A minibinder for a Pseudomonas Crp/Fnr family regulator

The binder covers a mostly helical surface of a Crp/Fnr family transcriptional regulator from Pseudomonas, where hydrophobic side chains lie among charged ones. Nothing here is measured; all structures and effects on binding are predictions.

Target sequence: MSKADAFTQAGKTAVLQNIHGTMQFLQKFPPFNQMENAHLAYLVEQCQLRFYAADESIIKPDDGPVEHFYIVKQGRVVGERPHSAKRGTETTFEITTGECFPLAALLGERATRTEHLAAEDTFCLQLNKQAFIKLFALSTTFRDFALRGVSSLLDQVNQQVQQRAAETLGTQYSLNTPPGGGGPG

Starting binder, 67 residues: MSKFSSEYFEYKEEAEEAYKELKKLRPSIEDQLEFVKAFLNLAEKYLDNGKKFTKEDFLKLLKELKE

In silico complex, binder last:
């Protein structure tokens, strides 16, 4: 207790306070609130807070295979098809507080199919791929969450096939039925 | 716009069954990650060709990577 404070300078104290705040945030949301404290602490220690202004791109398909995992702390992330003539015309999913991305692309070691961008000023917790894989190995709770996410893609892929078929028929009706991206909020 | 709850319920149950089979057939963490990569590659091809990716396709892929 007092020994830990002896090694803490003002900057190191700020880092410890960020860890506590981040842990308190994650404990509001599954699967993080179901993880063992040691595994959640590892996640918190390895992540970095990132800010993205409205309309700023977070991930583009042209970036190649994804190298980071993101958890939305505040704000909103949307997926858009690449090469859209105007932003906002082909939104495919929305991701908000406590939800994460891009789980499938990261596990699959591939690029995303859609651009992920901030729909408003957004803060994300960012975890690099190596730390994500270690967390996957350490935490049964986190691993089960991720595998359920992969299996749910059976449903999402089929919904995208149906949406593309509707678009091919040339209708102007919007079929807004996509579930939220990432995990449950 | 709402969907029939029975259709939504069946897709959710198929995803859960697929998840259980994945854990059963691939208990190794390394095998799970290898399967996810193969699954996403194949699902992308199905999507690009306008084809549904069924639970049977999922299970077939699980068995093909079993060696």
């Amino acid at each position: 207790m007092s020994k830990a404070d002896a090694f803490t300078q003002a900057g190191k104290t700020a880092v410890l306070q960020n860890i506590h705040g981040t842990m308190q945030f994650l404990q509001k949301f599954p699967p993080f609130n179901q993880m063992e404290n040691a595994h959640l602490a590892y996640l918190v220690e390895q992540c970095q807070l990132r800010f993205y202004a409205a309309d700023e791109s977070i991930i583009k398909p042209d970036d190649g295979p994804v190298e980071h995992f993101y958890i939305v702390k505040q704000g909103r992330v949307v997926g858009e098809r690449p090469h859209s003539a105007k932003r906002g015309t082909e939104t495919t999913f929305e991701i908000t507080t406590g939800e994460c991305f891009p789980l499938a692309a990261l596990l699959g070691e591939r690029a995303t199919r859609t651009e992920h961008l901030a729909a408003e000023d957004t803060f994300c917790l960012q975890l690099n791929k190596q730390a994500f894989i270690k967390l996957f190995a350490l935490s049964t709770t986190f691993r089960d969450f991720a595998l359920r996410g992969v299996s749910s893609l059976l449903d999402q892929v089929n919904q995208q096939v149906q949406q593309r078929a509707a678009e091919t028929l040339g209708t102007q009706y919007s079929l807004n039925t996509p579930p939220g991206g990432g995990g449950p909020g | 716009m709402s969907k029939f709850s029975s259709e939504y319920f069946e897709y959710k149950e198929e995803a859960e069954e697929a998840y259980k089979e994945l854990k059963k057939l691939r208990p190794s963490i390394e095998d799970q990650l290898e399967f996810v990569k193969a699954f996403l590659n194949l699902a992308e091809k199905y999507l690009d060709n306008g084809k549904k990716f069924t639970k049977e396709d999922f299970l077939k892929l699980l068995k093909e990577l079993k060696e």

Each candidate adds mutations to the incumbent, the best binder so far, and is compared with it.

Claim: the K3D+E7Q+A15G candidate and the starting binder are predicted to bind about equally. True or false?

Result: False; the candidate is predicted to bind better and becomes the incumbent. In the first helix, Ala15 only grazes the target, whereas Gly15 makes a backbone hydrogen bond to target Asp155, perhaps because losing the methyl group allows a closer approach. Asp3 and Gln7 make no lasting contact. The pose also shifts, so credit cannot be assigned.

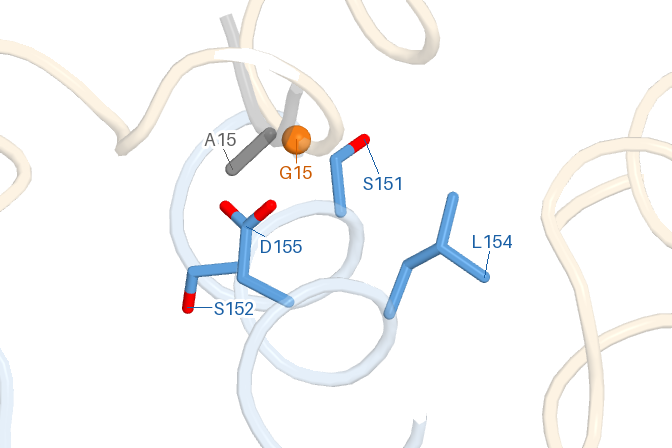
A15G near target Ser151, Ser152, Leu154 and Asp155, with the old side chain gray, the new one orange and target residues blue. Dashes in these pictures mark polar contacts in a single prediction; some don't hold up in repeat predictions, and the text doesn't count them.

Does S5V+L47F impair predicted binding?

Result: Yes, and the incumbent stays. In the second helix, Phe47 replaces a lightly touching leucine, meets target Val157, Gln160 and Arg164, and hydrogen-bonds to that arginine through its backbone. Position 5 makes no steady contact either way. The pose moves, and these added contacts do not explain the loss.

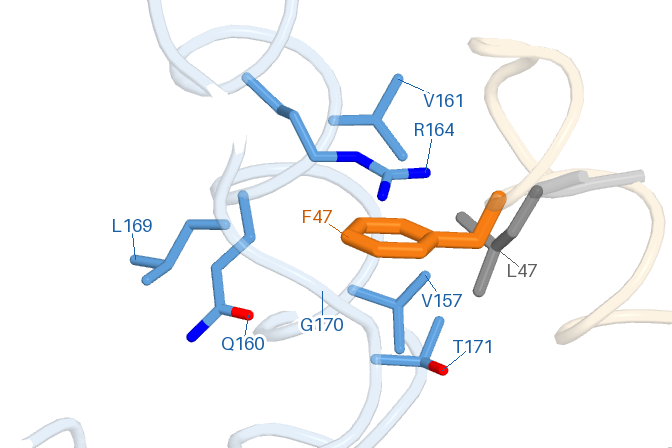
L47F with target Val157, Gln160, Val161 and Arg164.

What consequence does L22M+L40M have for predicted binding?

Result: Essentially none, so neither mutation is kept. Met22, in the first helix, rests more fully against target Leu147. Met40, in the second, keeps target Ala104 and Gly108 but trades Leu107 and Val150 for Leu153 as the pose shifts. These swaps preserve hydrophobic character, and gains may offset losses.

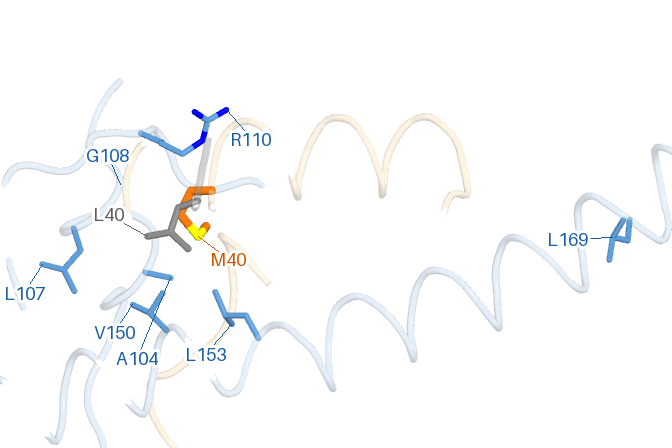
L40M among target Ala104, Leu107, Gly108, Val150 and Leu153.

Claim: the F4G+K12W+E44V candidate and the incumbent are expected to bind about equally. True or false?

Result: True, and the incumbent stays. Val44, in the second helix, still touches target Arg110 but gives up the glutamate's salt bridges to Arg110 and Arg113. In the shifted pose, Trp12 in the N-terminal loop reaches target Ser152 and Pro178, which may compensate. Position 4 has no steady partner before or after.

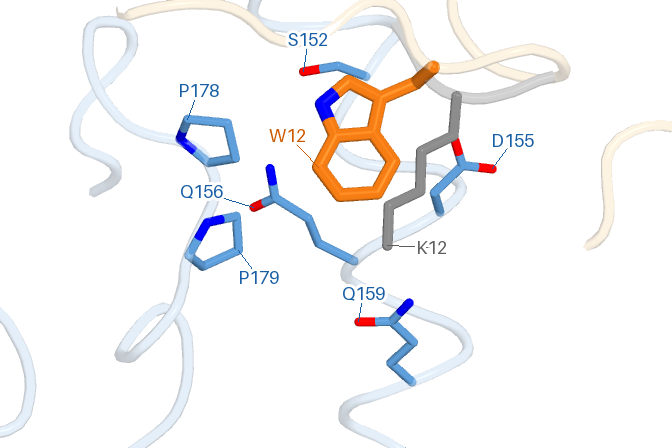
K12W near target Ser152, Asp155 and Pro178.

Does S6I+L47Y impair modelled binding?

Result: No, it improves it, and both mutations carry forward. Ile6 gives the N-terminal loop a hydrophobic contact with target Leu103 that serine lacked. Tyr47 lies against target Val157, Val161 and Arg164, with a backbone hydrogen bond to the last. The pose shifts and binder Met1, Ser2 and Asp3 also engage. Since Phe47 made similar contacts in a losing candidate, loop anchoring may matter more than the ring.

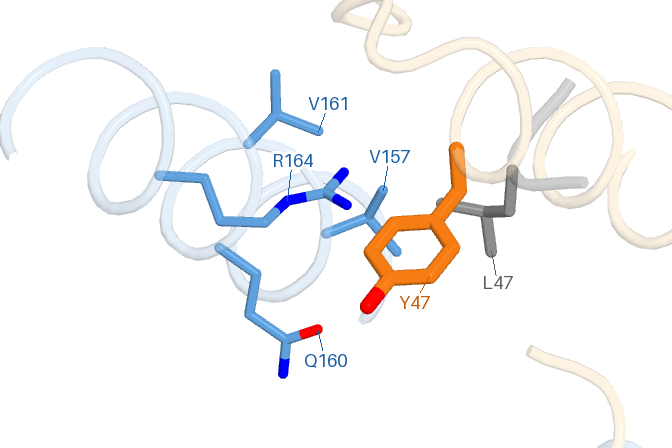
L47Y with target Val157, Gln160, Val161 and Arg164.

What consequence does I29V+K37E+E44R have for predicted binding?

Result: Binding is predicted to weaken, and the candidate is dropped. All three mutations sit in the second helix. Val29 keeps the isoleucine's contacts with target Phe136, Ala137 and Arg143. The charge reversals, however, replace salt bridges with like-charge pairs: Glu37 faces target Glu109, and Arg44 faces target Arg110 and Arg113. Repulsion is the likely cost.

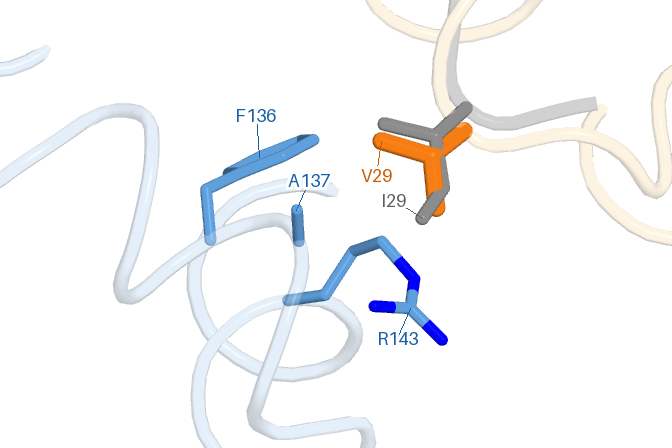
I29V beside target Phe136, Ala137 and Arg143.

Claim: the F4K+E16K candidate and the incumbent are predicted to bind about equally. True or false?

Result: False; the candidate is predicted to bind worse and is discarded. The incumbent's Phe4 leans on target Leu153, while Lys4 merely brushes Glu94 and Ile95. In the first helix, Lys16 forfeits the glutamate's salt bridge to target Arg148. Either loss could be responsible.

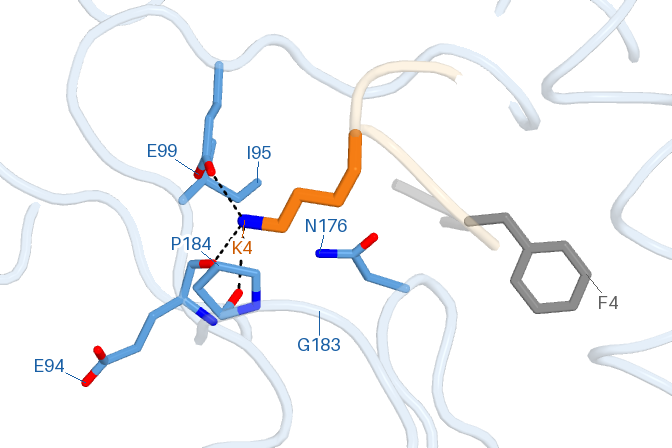
F4K near target Glu94 and Ile95, with the old binder laid onto the new pose.

Does Q32R+N41V impair predicted binding?

Result: Yes, severely, and the incumbent stays. In its second helix, Gln32 touches target Leu147 and Asn41 hydrogen-bonds to target Arg110. Arginine adds bulk and charge beside a hydrophobic residue, and valine cannot form that side-chain bond. The candidate has no reliable modelled pose, so these explanations remain guesses.

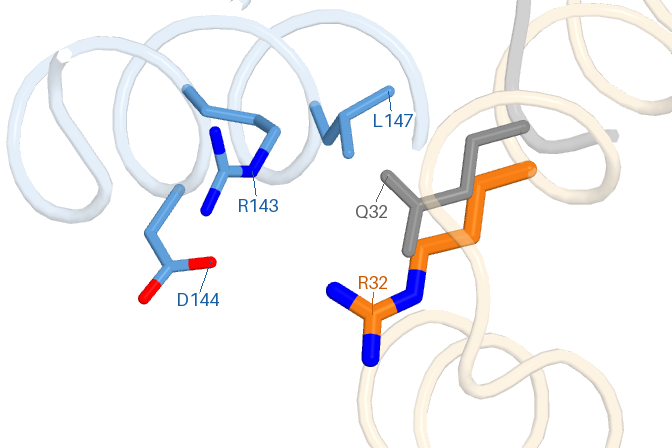
Q32R near target Arg143, Asp144 and Leu147.

What consequence does E16R+A18L+L40M have for computed binding?

Result: It becomes weaker, so nothing is kept. Arg16 hardly reaches target Arg148, losing the salt bridge. Leu18, also in the first helix, gains contact with target Leu154, while Met40 lets go of target Leu107 and Val150. Met40 appeared earlier without net harm, and both candidates with a positive residue at 16 lose, which casts suspicion on that reversal.

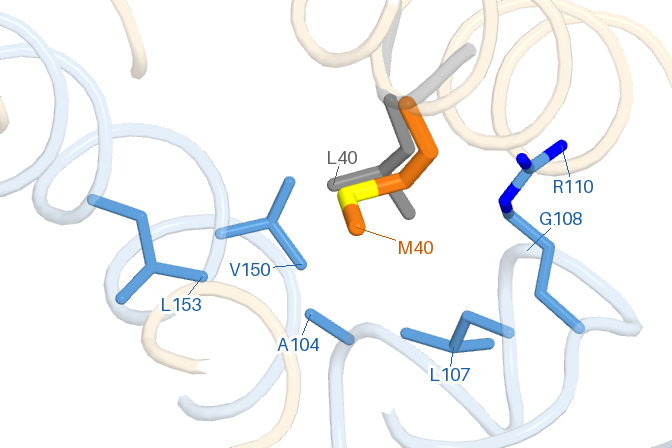
L40M with target Ala104, Leu107, Gly108 and Val150.

Claim: the F4Y+V36E candidate and the incumbent are expected to bind about equally. True or false?

Result: False; the candidate is expected to bind far worse and is rejected. Tyr4 keeps target Leu153 and adds Ala104. In the second helix, Val36 sits against target Leu107 and Val150, but Glu36 retains only Val150. Pushing a carboxylate into this hydrophobic patch, away from water, is the more plausible culprit.

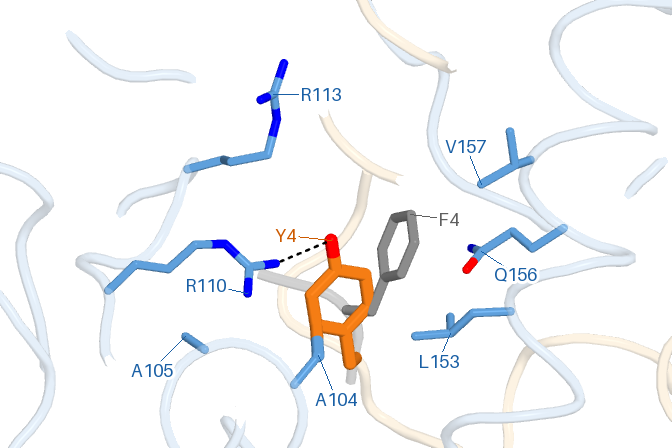
F4Y near target Ala104 and Leu153.

Does S5N+I29V impair predicted binding?

Result: No, it improves it, and the candidate becomes the incumbent. Asn5 touches target Ile95 as serine did, and Val29 still meets target Phe136, Ala137 and Arg143. These unchanged contacts leave the gain unexplained, but it supports blaming the charge reversals for the earlier loss that included I29V.

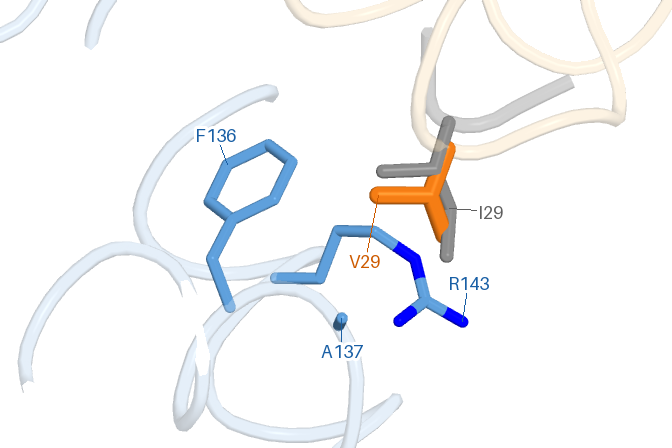
I29V against target Phe136, Ala137 and Arg143.

What consequence does Y8F+K12G have for predicted binding?

Result: Binding is predicted to strengthen, and both loop mutations are retained. Tyr8 only skims target Gln156; in a shifted pose, Phe8 meets target Phe93 and Glu94. Gly12 replaces the lysine's contact with target Asp155 by a backbone hydrogen bond, and binder Tyr11 gains target Ser152. A less polar ring and a more flexible backbone may help the loop settle.

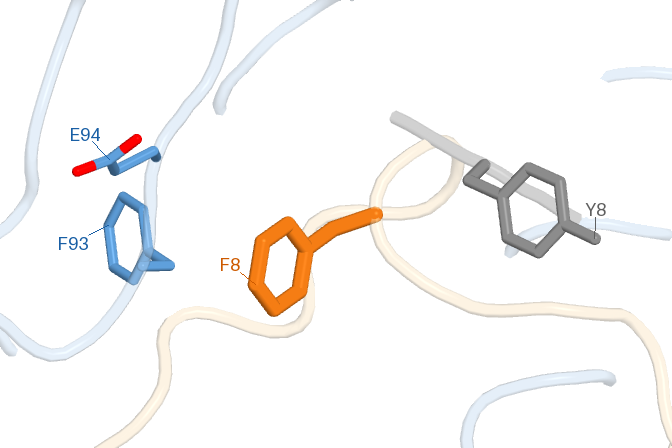
Y8F near target Phe93 and Glu94, with the old binder laid onto the new pose.

Claim: the A43I+K55L candidate and the incumbent are predicted to bind about equally. True or false?

Result: False; the candidate is predicted to bind better and takes over. Ile43, in the second helix, reaches target Val157, where alanine had no steady contact. Leu55, in the third, nestles against target Leu154, which lysine only grazed. Both plausibly extend hydrophobic coverage of the same target helix, although the N-terminal loop gains contacts too.

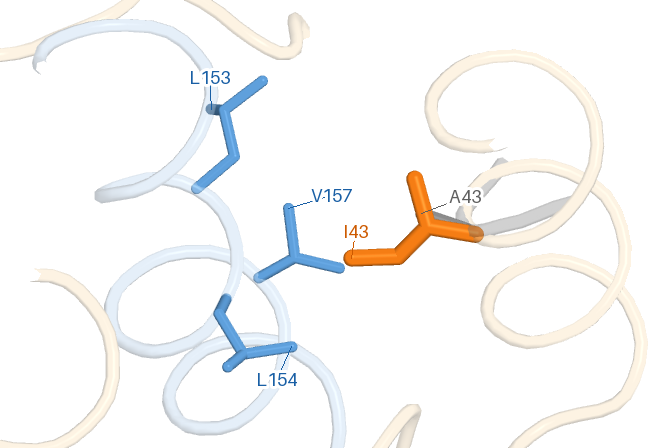
A43I with target Leu153, Leu154 and Val157.

Does I6T+K52M impair modelled binding?

Result: Yes, and neither mutation is kept. Ile6 by now sits among target Leu103, Gly149, Val150 and Leu153; the smaller, more polar threonine instead touches Cys100 and Phe145. In the loop before the third helix, Met52 keeps the lysine's neighbors but loses its hydrogen bond to target Gln162. Both changes may contribute.

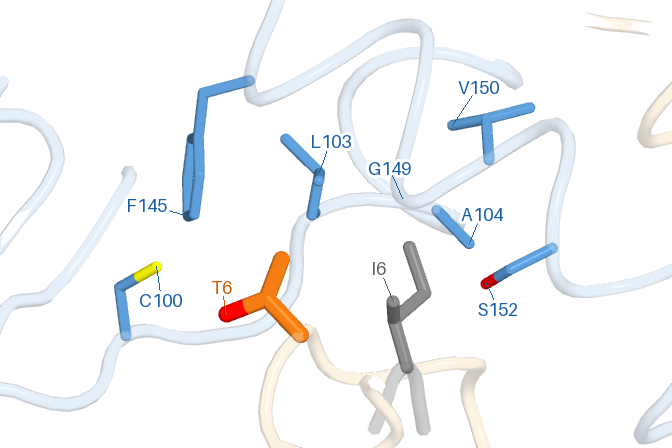
I6T among target Cys100, Leu103, Phe145, Gly149 and Val150.

What consequence does I6L+Y11E have for predicted binding?

Result: Binding is predicted to weaken, leaving the incumbent in place. Leu6 holds target Leu103 and adds Phe145, but leaves Gly149, Val150 and Leu153. Glu11 gains a salt bridge to target Arg148 while surrendering the tyrosine's packing against Arg148 and Ser152. Side-chain shape may matter more in this loop than an extra charge pair.

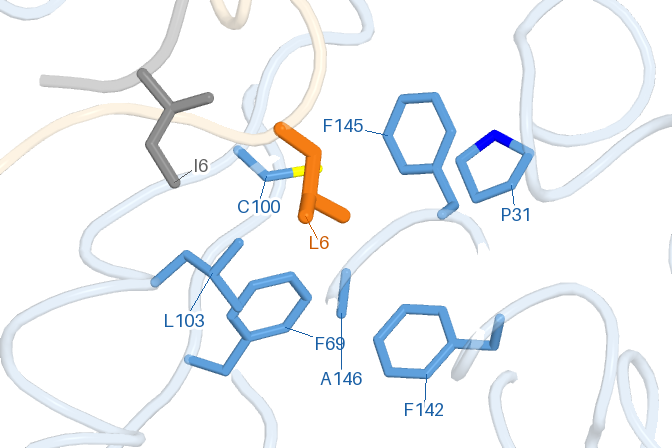
I6L near target Leu103 and Phe145, with the old binder laid onto the new pose.

Claim: the E13M+D48Q candidate and the incumbent are expected to bind about equally. True or false?

Result: False; the candidate is expected to bind worse and is set aside. Position 13, in the first helix, only brushes target Asp155 either way. In the second helix, neutral Gln48 loses the aspartate's salt bridge to target Arg113, and binder Ser2 and Phe4 also release that arginine. This loosening probably accounts for the decline.

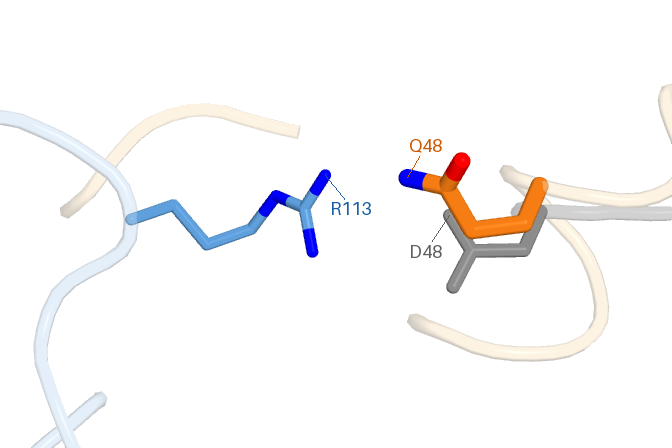
D48Q beside target Arg113.

The best design overall carries K3D+S5N+S6I+E7Q+Y8F+K12G+A15G+I29V+A43I+L47Y+K55L. It has a confidently modelled interface and is predicted to bind far better than the starting binder.

Final binder: MSDFNIQFFEYGEEGEEAYKELKKLRPSVEDQLEFVKAFLNLIEKYYDNGKKFTLEDFLKLLKELKE

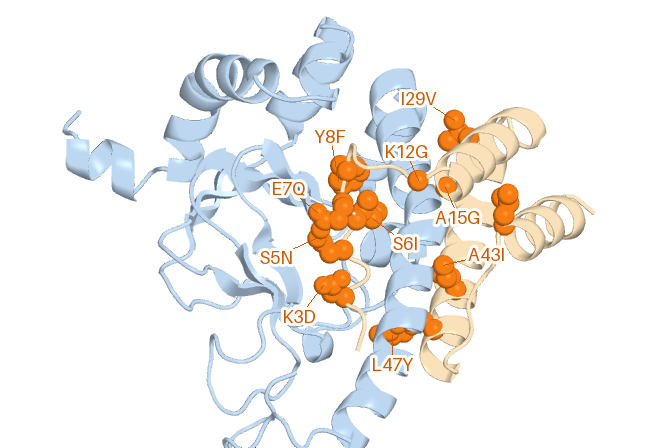
The whole final complex, with the target pale blue, the binder pale orange and side chains that differ from the start as orange spheres.

What does this target want from a binder? Mutations came in groups, so individual roles are inferred, but the predictions favor broad hydrophobic coverage. Binder Val36, Phe39 and Leu40 gather around target Val150; Phe39, Phe53, Leu55 and Phe58 around Leu154; and Ile43 and Tyr47 around Val157. Binder Tyr19, Leu22 and Gln32 cover target Leu147, while Val29 and Leu33 cover Phe136. In the N-terminal loop they favor Ile6 and Phe8 against target Leu103, with Tyr11 beside Ser152. Glycines at binder positions 12 and 15 offer backbone hydrogen bonds to target Asp155.

Around this core the predictions favor complementary charges: binder Glu16 for target Arg148, Lys37 for Glu109, and Asp48 for Arg113. Glu44 pairs with target Arg110 and Arg113, though one candidate absorbs a valine there. They disfavor reversing charges at binder positions 16, 37 and 44, neutralizing Asp48, and replacing Ile6 with threonine or leucine. The largest predicted losses come with a glutamate at position 36 and with replacing Gln32 and Asn41 together.